# Fitting a nanobody to a strand of a bacterial ascorbate transporter

The surface this nanobody covers is a short beta strand, the loop leading into it and the helices on either side. It offers backbone groups for hydrogen bonding, along with hydrophobic side chains bordered by charged ones. It belongs to the bacterial PTS system ascorbate-specific transporter subunits IICB, of which the sequence here may be a single domain.

Target sequence: MVNVLCVCAVGVGSSLMLKMNAEKVLQSKGFEVHAENTNVTGAGGMSCDILVTTPDVYGNIRNCTAKHVILMENMVSKRELDEKISAIVGEL

Starting nanobody: QVQLVETGGGLVQAGGSLRLSCAASGNISGIDKDGWFRQAPGKQRELVAAISSRGSPTYADSVKGRFTISRDNTKGSVYLQMNSLKPEDTAVYYCAAGIEIPKGVFTFYWGRGTQVTVSS

Predicted structure:
Amino acid sequence: MVNVLCVCAVGVGSSLMLKMNAEKVLQSKGFEVHAENTNVTGAGGMSCDILVTTPDVYGNIRNCTAKHVILMENMVSKRELDEKISAIVGEL
Amino acid sequence: QVQLVETGGGLVQAGGSLRLSCAASGNISGIDKDGWFRQAPGKQRELVAAISSRGSPTYADSVKGRFTISRDNTKGSVYLQMNSLKPEDTAVYYCAAGIEIPKGVFTFYWGRGTQVTVSS
Repeated sequence: MVNVLCVCAVGVGSSLMLKMNAEKVLQSKGFEVHAENTNVTGAGGMSCDILVTTPDVYGNIRNCTAKHVILMENMVSKRELDEKISAIVGEL
Repeated sequence: QVQLVETGGGLVQAGGSLRLSCAASGNISGIDKDGWFRQAPGKQRELVAAISSRGSPTYADSVKGRFTISRDNTKGSVYLQMNSLKPEDTAVYYCAAGIEIPKGVFTFYWGRGTQVTVSS
């Protein structure tokens, strides 16, 4: 089971798409996945295997413990997410 | 592979000081960020201090002015100077190192932890 937390800025609706893309990419690579999406405030104090967010949002997340952090340039790019997840699959 | 070992923990009276050390083995050229976290009984692990590869420190509000993080880049060692210790600082302290490979993809490694106990 790979636990994924997807975080967007408050008022941005793309975190659900990021969650769906993360599930699809990881499932396509043979993993059992549990993904959640939340905002910056809700991410505080949580832990996960993979945190997926953006550089500006990551700087505002407090006390989130993750083994891997993926910083996206384009939150909705499945291709970018696939490439970045592929870099860590050997450690999942 | 990066292995982290914490030293310097122990029992100290309130108002006292301790210096924690974290030694890294393996290839340190990929470390972009180091930090100290702590976990008190019944609480979630929280960030205490972090330091970037360029030496820029960040602190939790509860420790600002009392704790100082530093790095010796030649040895690959990270230190946490803890002054004016309080009983609420009692926790297991963990060092962590973040490696960014490729750009935008971080992997974090953790030490085994060292116990810090501050008696009143």

All structures and effects on binding described here come from computational prediction, not from laboratory measurement. Residues are numbered sequentially along each chain, without an antibody numbering scheme.

At the start, the binder's CDR3 loop runs alongside the strand, with Gly104, Phe106 and Phe108 making backbone hydrogen bonds to target Leu71, Val69 and Lys67, respectively. In each round, a script makes one or more replacements in the template, meaning the best design so far.

## Round 1

What does G98Y do at the base of CDR3?

Result: It outperforms the starting design in silico and becomes the template. Binder Gly98 has no stable contact, whereas tyrosine hydrogen-bonds to the backbone of target Ala66 and rests against Val69. The pose shifts, bringing binder Lys33 onto target Tyr58, while binder Phe108 and Trp110 leave target Val69 and Thr65. The gain may come from the new ring, the shift or both.

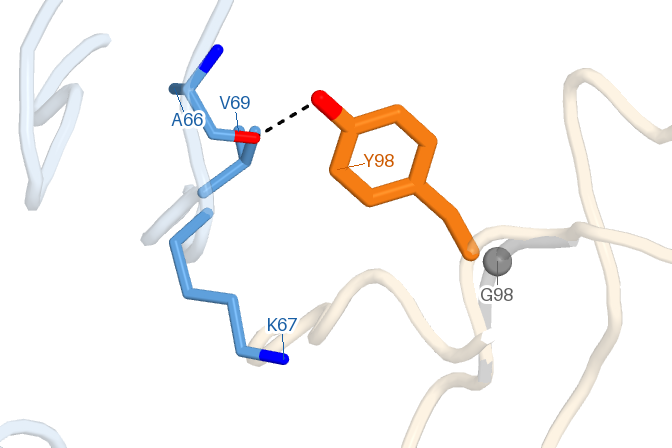
G98Y is shown near target Ala66, Lys67 and Val69, with the old side chain gray, the new one orange and target residues blue. Dashes in these pictures mark polar contacts in a single prediction; some don't hold up in repeat predictions, and the text doesn't count them.

## Round 2

How does K33W fare in CDR1?

Result: It is far inferior by the score. Binder Lys33 hydrogen-bonds to and lies against target Tyr58, but with tryptophan no reliable complex is predicted. A rigid double ring may not fit these surroundings as flexible lysine does.

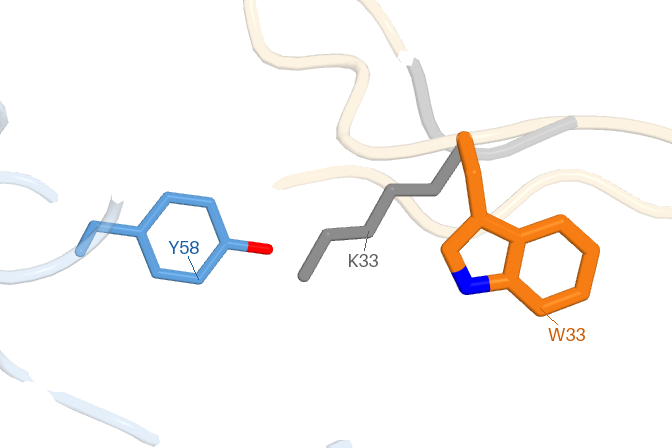
K33W is overlaid on the template pose beside target Tyr58.

## Round 3

What follows from F106L, within CDR3?

Result: The variant underperforms in silico. Like phenylalanine, binder Leu106 pairs with the backbone of target Val69 and touches Leu71, and it adds packing against Val69. However, binder Lys33 loses target Tyr58, and binder Tyr98 loses its bond to target Ala66. These losses plausibly outweigh the local gain.

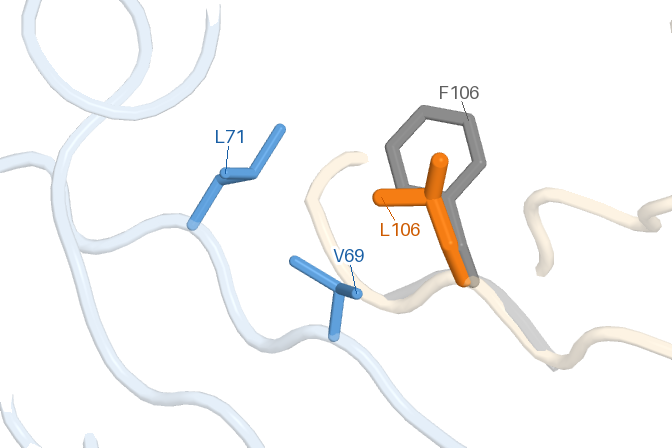
F106L appears with target Val69 and Leu71.

## Round 4

What happens when Y98W, P102G and F108L come together?

Result: The set is expected to hurt binding. Binder Trp98 keeps the bond to target Ala66 but leaves Val69, binder Gly102 gives up proline's contact with target Ala87, and binder Leu108 still holds target Lys67.

Elsewhere, binder Phe37 reaches target Thr65 and binder Lys103 forms a salt bridge with target Glu73, while other contacts with target Tyr58, Lys67 and Glu91 disappear. Glycine may loosen the loop, but no single replacement can be blamed.

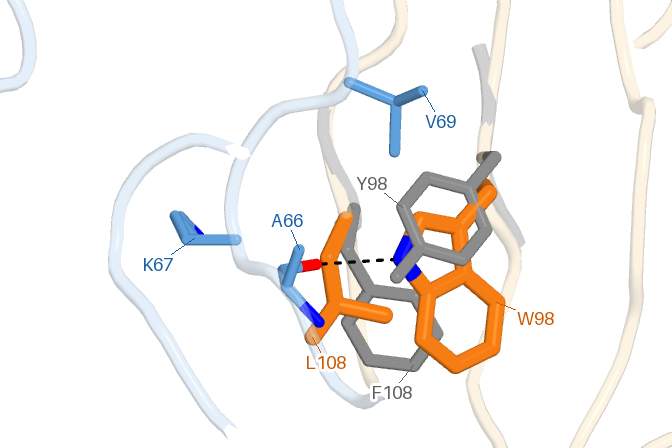
F108L and Y98W are shown with target Ala66, Lys67 and Val69.

## Round 5

How does the binder respond to K33H, Y98D and Y109F?

Result: It underperforms badly in silico, with no dependable pose. In the template, the three replaced side chains hydrogen-bond to target Tyr58, Ala66 and Glu91, respectively. Phenylalanine lacks tyrosine's hydroxyl, and aspartate would bring charge near hydrophobic target Val69, so several causes are plausible.

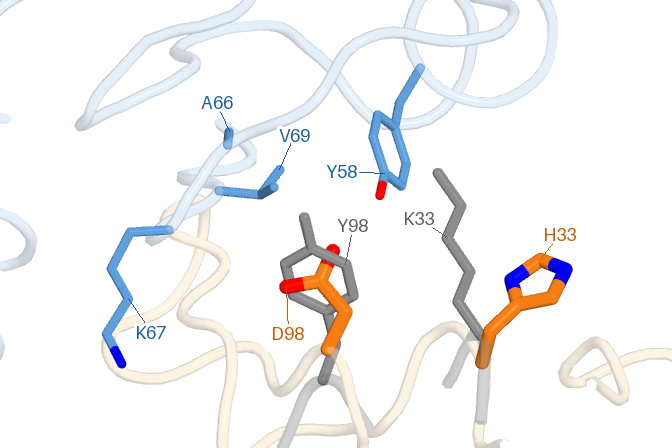
K33H and Y98D are overlaid on the template pose near target Tyr58, Ala66 and Val69.

## Round 6

What is the effect of three tyrosines, K33Y, G104Y and V105Y?

Result: The design is far inferior by the score and cannot be placed with confidence. The original residues meet target Tyr58, the Leu71 backbone and Lys84, respectively. Added rings might crowd the interface, though their individual effects are unknown.

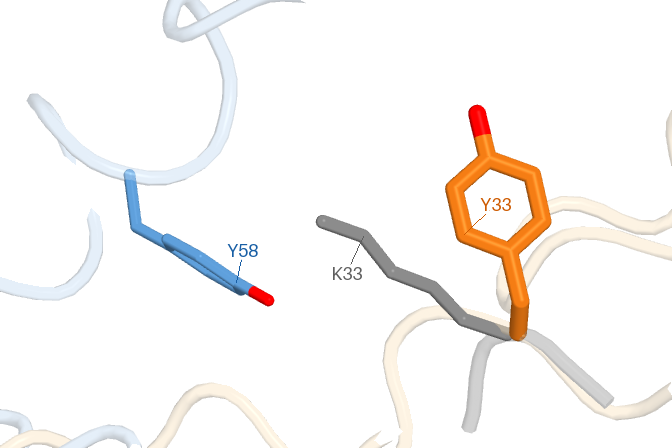
K33Y is laid onto the template pose next to target Tyr58.

## Round 7

Where do K33A, V105R and Y109T lead?

Result: They are expected to hurt binding severely, and no clear binding mode emerges. Alanine and threonine are probably too short to retain the contacts with target Tyr58 and Glu91. Arginine would also put positive charge where binder Val105 lies against target Lys84.

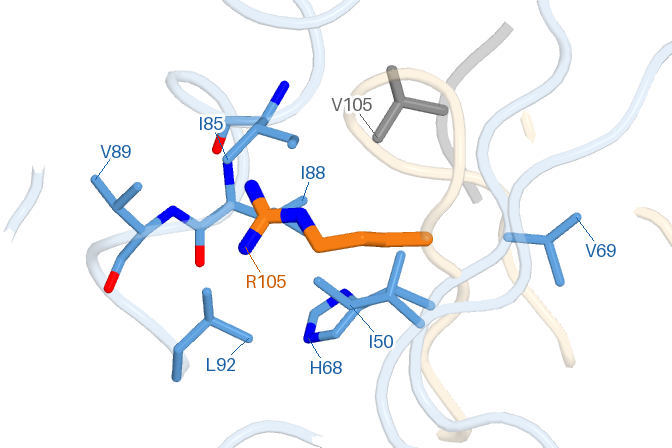
V105R is overlaid on the template pose among target residues including His68, Val69 and Ile88.

## Round 8

What do K33W, F106L and F108V do in combination?

Result: Together they are superior by the score, and all three enter the template. Binder Trp33 hydrogen-bonds to and packs against target Tyr58, as lysine does, and also reaches Arg62. Binder Leu106 keeps its backbone bond and extends its packing from target Leu71 to Tyr58 and Val69. Binder Val108 stays paired with target Lys67, though it drops a further hydrogen bond to it.

The binder framework gains packing, with Leu47 on target Arg62 and Asn63 and Trp110 on target Thr65. Meanwhile, binder Tyr98 loses its hold on target Ala66 and Val69, and binder Thr107 slips off target Lys67.

K33W and F106L each underperform alone, so context matters. Smaller CDR3 side chains may make room for tryptophan, but F108V has no separate test.

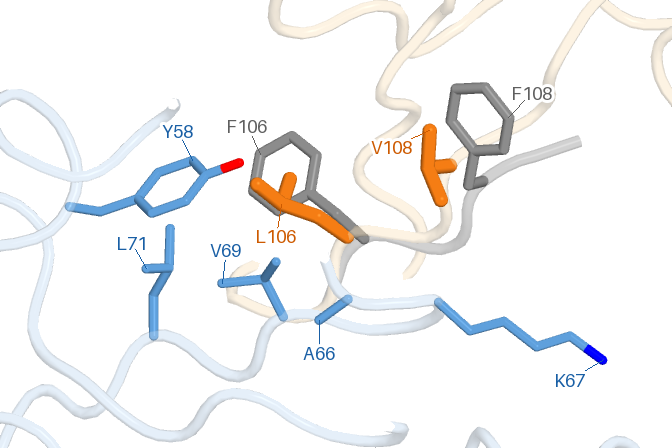
F106L and F108V appear with target Tyr58, Lys67, Val69 and Leu71.

## Round 9

How does G104E affect the design?

Result: It underperforms by a wide margin in silico. Binder Gly104 bonds to the backbone of target Leu71, whereas the glutamate variant has no trustworthy pose. A side chain may be hard to accommodate where the two backbones meet.

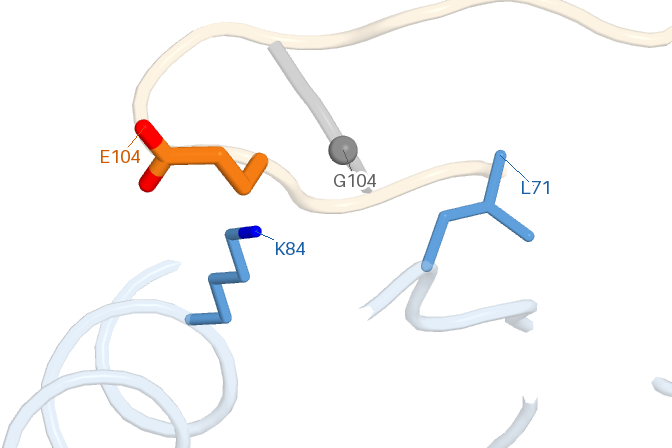
G104E is overlaid on the template pose near target Leu71 and Lys84.

## Round 10

What comes of combining G104S, L106V and V108M?

Result: The score rates this design far inferior, and its placement is uncertain. The replacements alter the residues that pair with target Leu71, Val69 and Lys67. They may disturb that pairing, but their contributions cannot be separated.

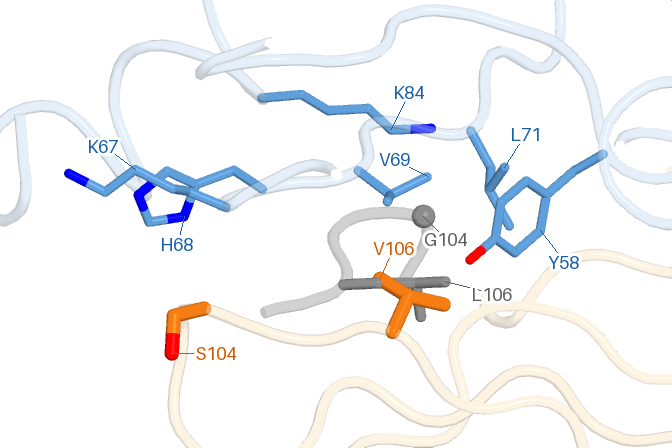
L106V and G104S are shown with target Tyr58, Val69, Leu71 and Lys84.

## Round 11

What if L106F puts phenylalanine back?

Result: The reversal is expected to hurt binding greatly. Binder Leu106 nestles among target Tyr58, Val69 and Leu71, and with phenylalanine no convincing complex is predicted. The preference is opposite to that in round 3, perhaps because binder Trp33, also against target Tyr58, leaves less space for a ring.

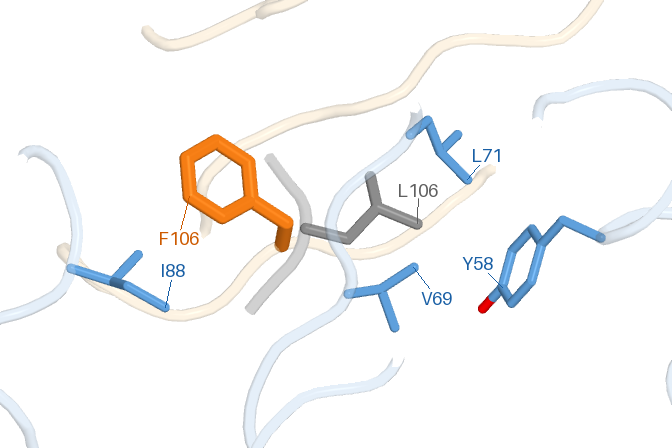
L106F appears beside target Tyr58, Val69, Leu71 and Ile88.

## Round 12

How does T107H compare with the template?

Result: It is far inferior by the score. Histidine still lies against target His68 but trades threonine's hydrogen bond to it for one to target Glu91. Binder Trp33 also loses its bond to target Tyr58. The new bond apparently cannot make up for those it displaces.

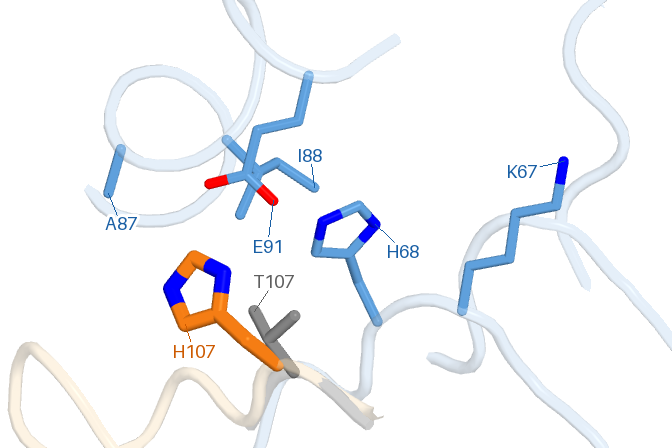
T107H is shown with target Lys67, His68 and Glu91.

## Round 13

And what about T107P at the same position?

Result: In silico it underperforms heavily, yielding no reliable pose. Proline lacks the hydroxyl that suits binder Thr107 to bonding with target His68, and its ring may distort the extended backbone.

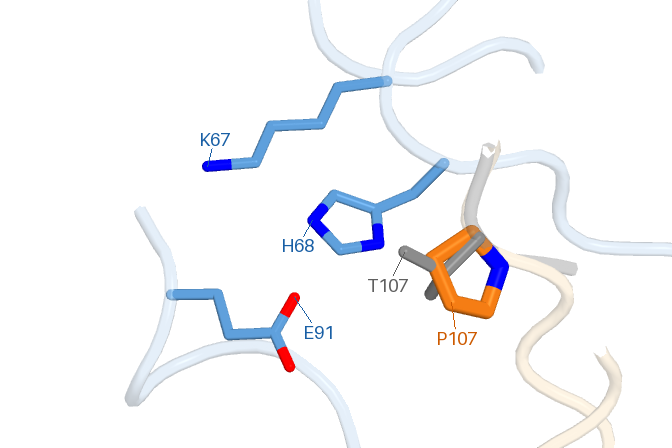
T107P is laid onto the template pose near target Lys67, His68 and Glu91.

## Round 14

What does an aromatic ring do in G104F?

Result: It is expected to hurt binding substantially. Binder Phe104 keeps glycine's backbone bond to target Leu71 and adds packing against Pro55, Leu71, Glu73 and Lys84, while binder Leu106 loses target Leu71. The ring may displace useful packing, though the contacts do not fully explain so large a drop.

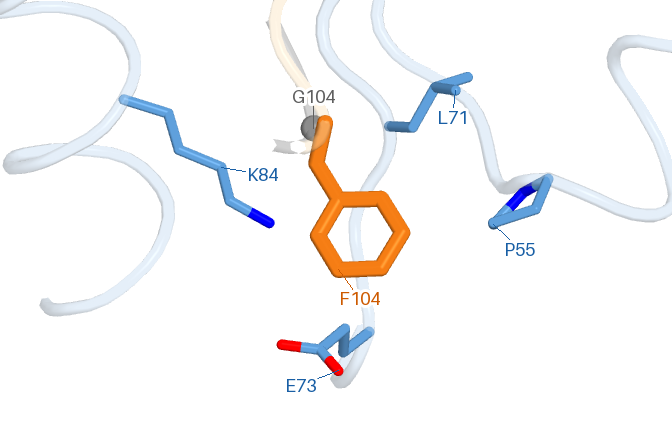
G104F appears among target Pro55, Leu71, Glu73 and Lys84.

## Round 15

How do Y98Q, L106V and T107P work out together?

Result: The trio is far inferior by the score, with no settled pose. Binder Tyr98 only grazes the target in this template, whereas Leu106 and Thr107 engage its strand directly. T107P alone has a similar effect, so little can be learned about the other two.

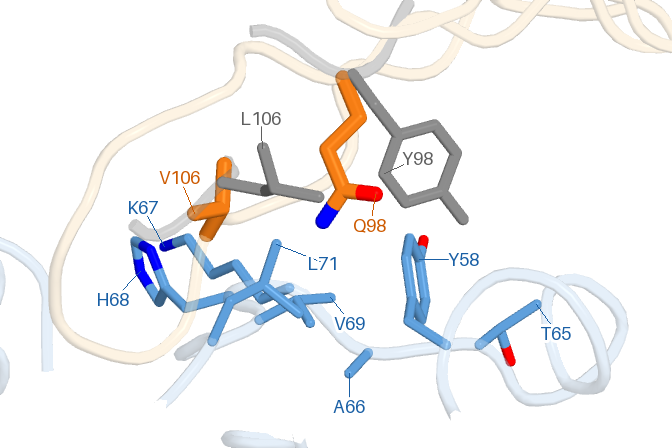
L106V and Y98Q are overlaid on the template pose with target Tyr58, Ala66, Val69 and Leu71.

## Round 16

What difference does G104V make?

Result: The variant strongly underperforms in silico and cannot be positioned reliably. Valine is uncharged and fairly small, which suggests that the pairing with target Leu71 depends on glycine's minimal size or backbone freedom.

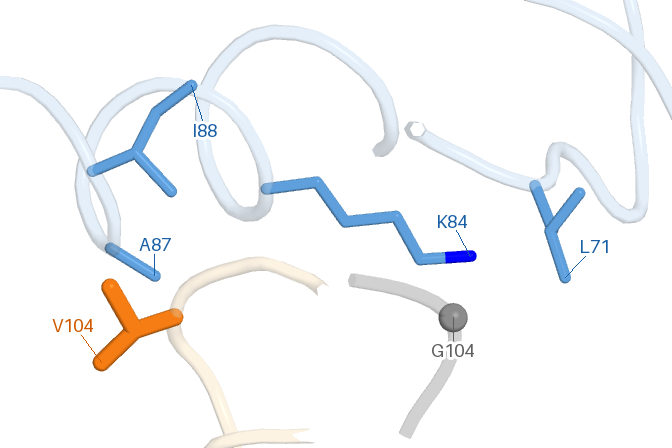
G104V is laid onto the template pose near target Leu71, Lys84, Ala87 and Ile88.

## Round 17

What does one extra carbon do in V108I?

Result: It is expected to hurt binding sharply. Binder Val108 pairs with and leans on target Lys67, but isoleucine leaves the complex unresolved. Space may be tight in this template, although earlier designs keep a pose with phenylalanine or leucine here, so size alone is no explanation.

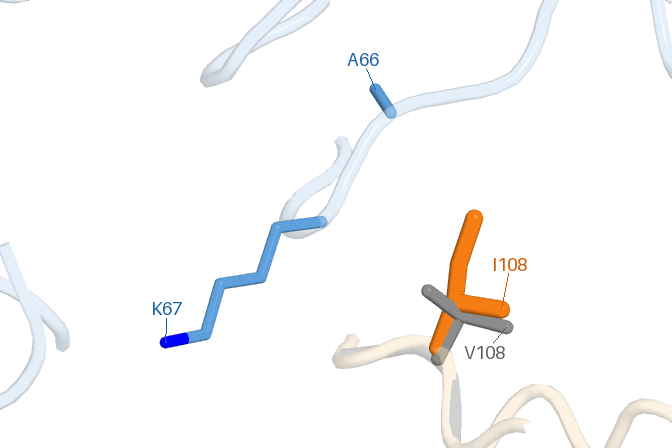
V108I is overlaid on the template pose beside target Ala66 and Lys67.

## Round 18

How does D32Y play out in CDR1?

Result: It outperforms the template in silico and is kept. Binder Asp32 has no lasting contact, whereas tyrosine packs against target Tyr58 and Leu71. An aromatic ring probably suits this hydrophobic patch better than a short acid does. Binder Thr107 also regains its packing on target Lys67, and binder Val108 its additional hydrogen bond there.

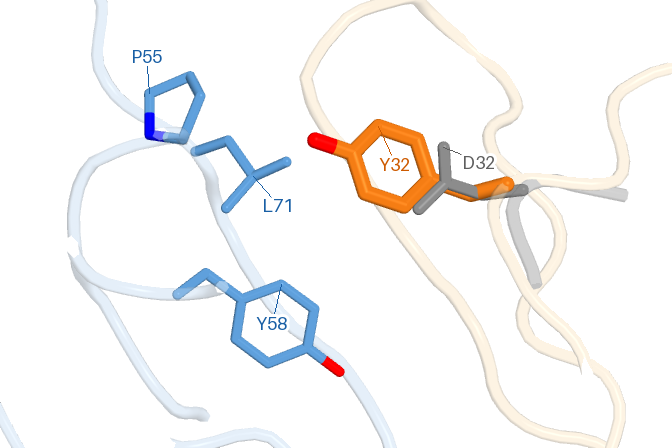
D32Y is shown with target Pro55, Tyr58 and Leu71.

## The resulting design

The best design overall comes from round 18. It carries D32Y, K33W, G98Y, F106L and F108V, and is far superior to the start by the score, with a confidently predicted interface.

Final sequence: QVQLVETGGGLVQAGGSLRLSCAASGNISGIYWDGWFRQAPGKQRELVAAISSRGSPTYADSVKGRFTISRDNTKGSVYLQMNSLKPEDTAVYYCAAYIEIPKGVLTVYWGRGTQVTVSS

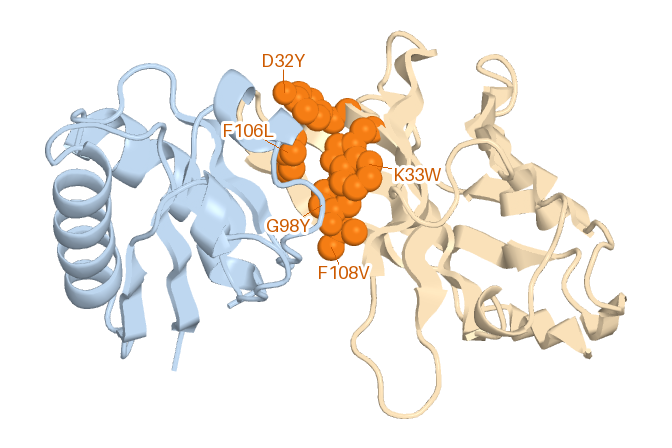
The whole final complex shows the target in pale blue and the binder in pale orange, with side chains that differ from the start as orange spheres.

## What this target wants from a binder

The predictions favor a CDR3 that pairs its backbone with target Lys67, Val69 and Leu71. On the binder, that means glycine at 104, threonine at 107 to bond with target His68 and, alongside Trp33, the compact hydrophobic residues Leu106 and Val108.

They also favor CDR1 aromatics around target Tyr58: binder Tyr32 extends to target Leu71, and binder Trp33, given the smaller CDR3 residues, to target Arg62. Binder Tyr98 is expected to help when introduced, although its contacts later fade. Around this core, binder Pro102, Lys103 and Val105 meet target Ala87, Glu73 and Lys84, while framework Phe37, Leu47 and Trp110 cover the target loop from Arg62 to Thr65.

The modelled outcomes argue against replacing binder Gly104, against histidine or proline at 107 and, in the Trp33 template, against phenylalanine at 106 or isoleucine at 108. Extra contacts alone do not ensure better predicted binding, and binder positions 33, 106 and 108 are best judged together.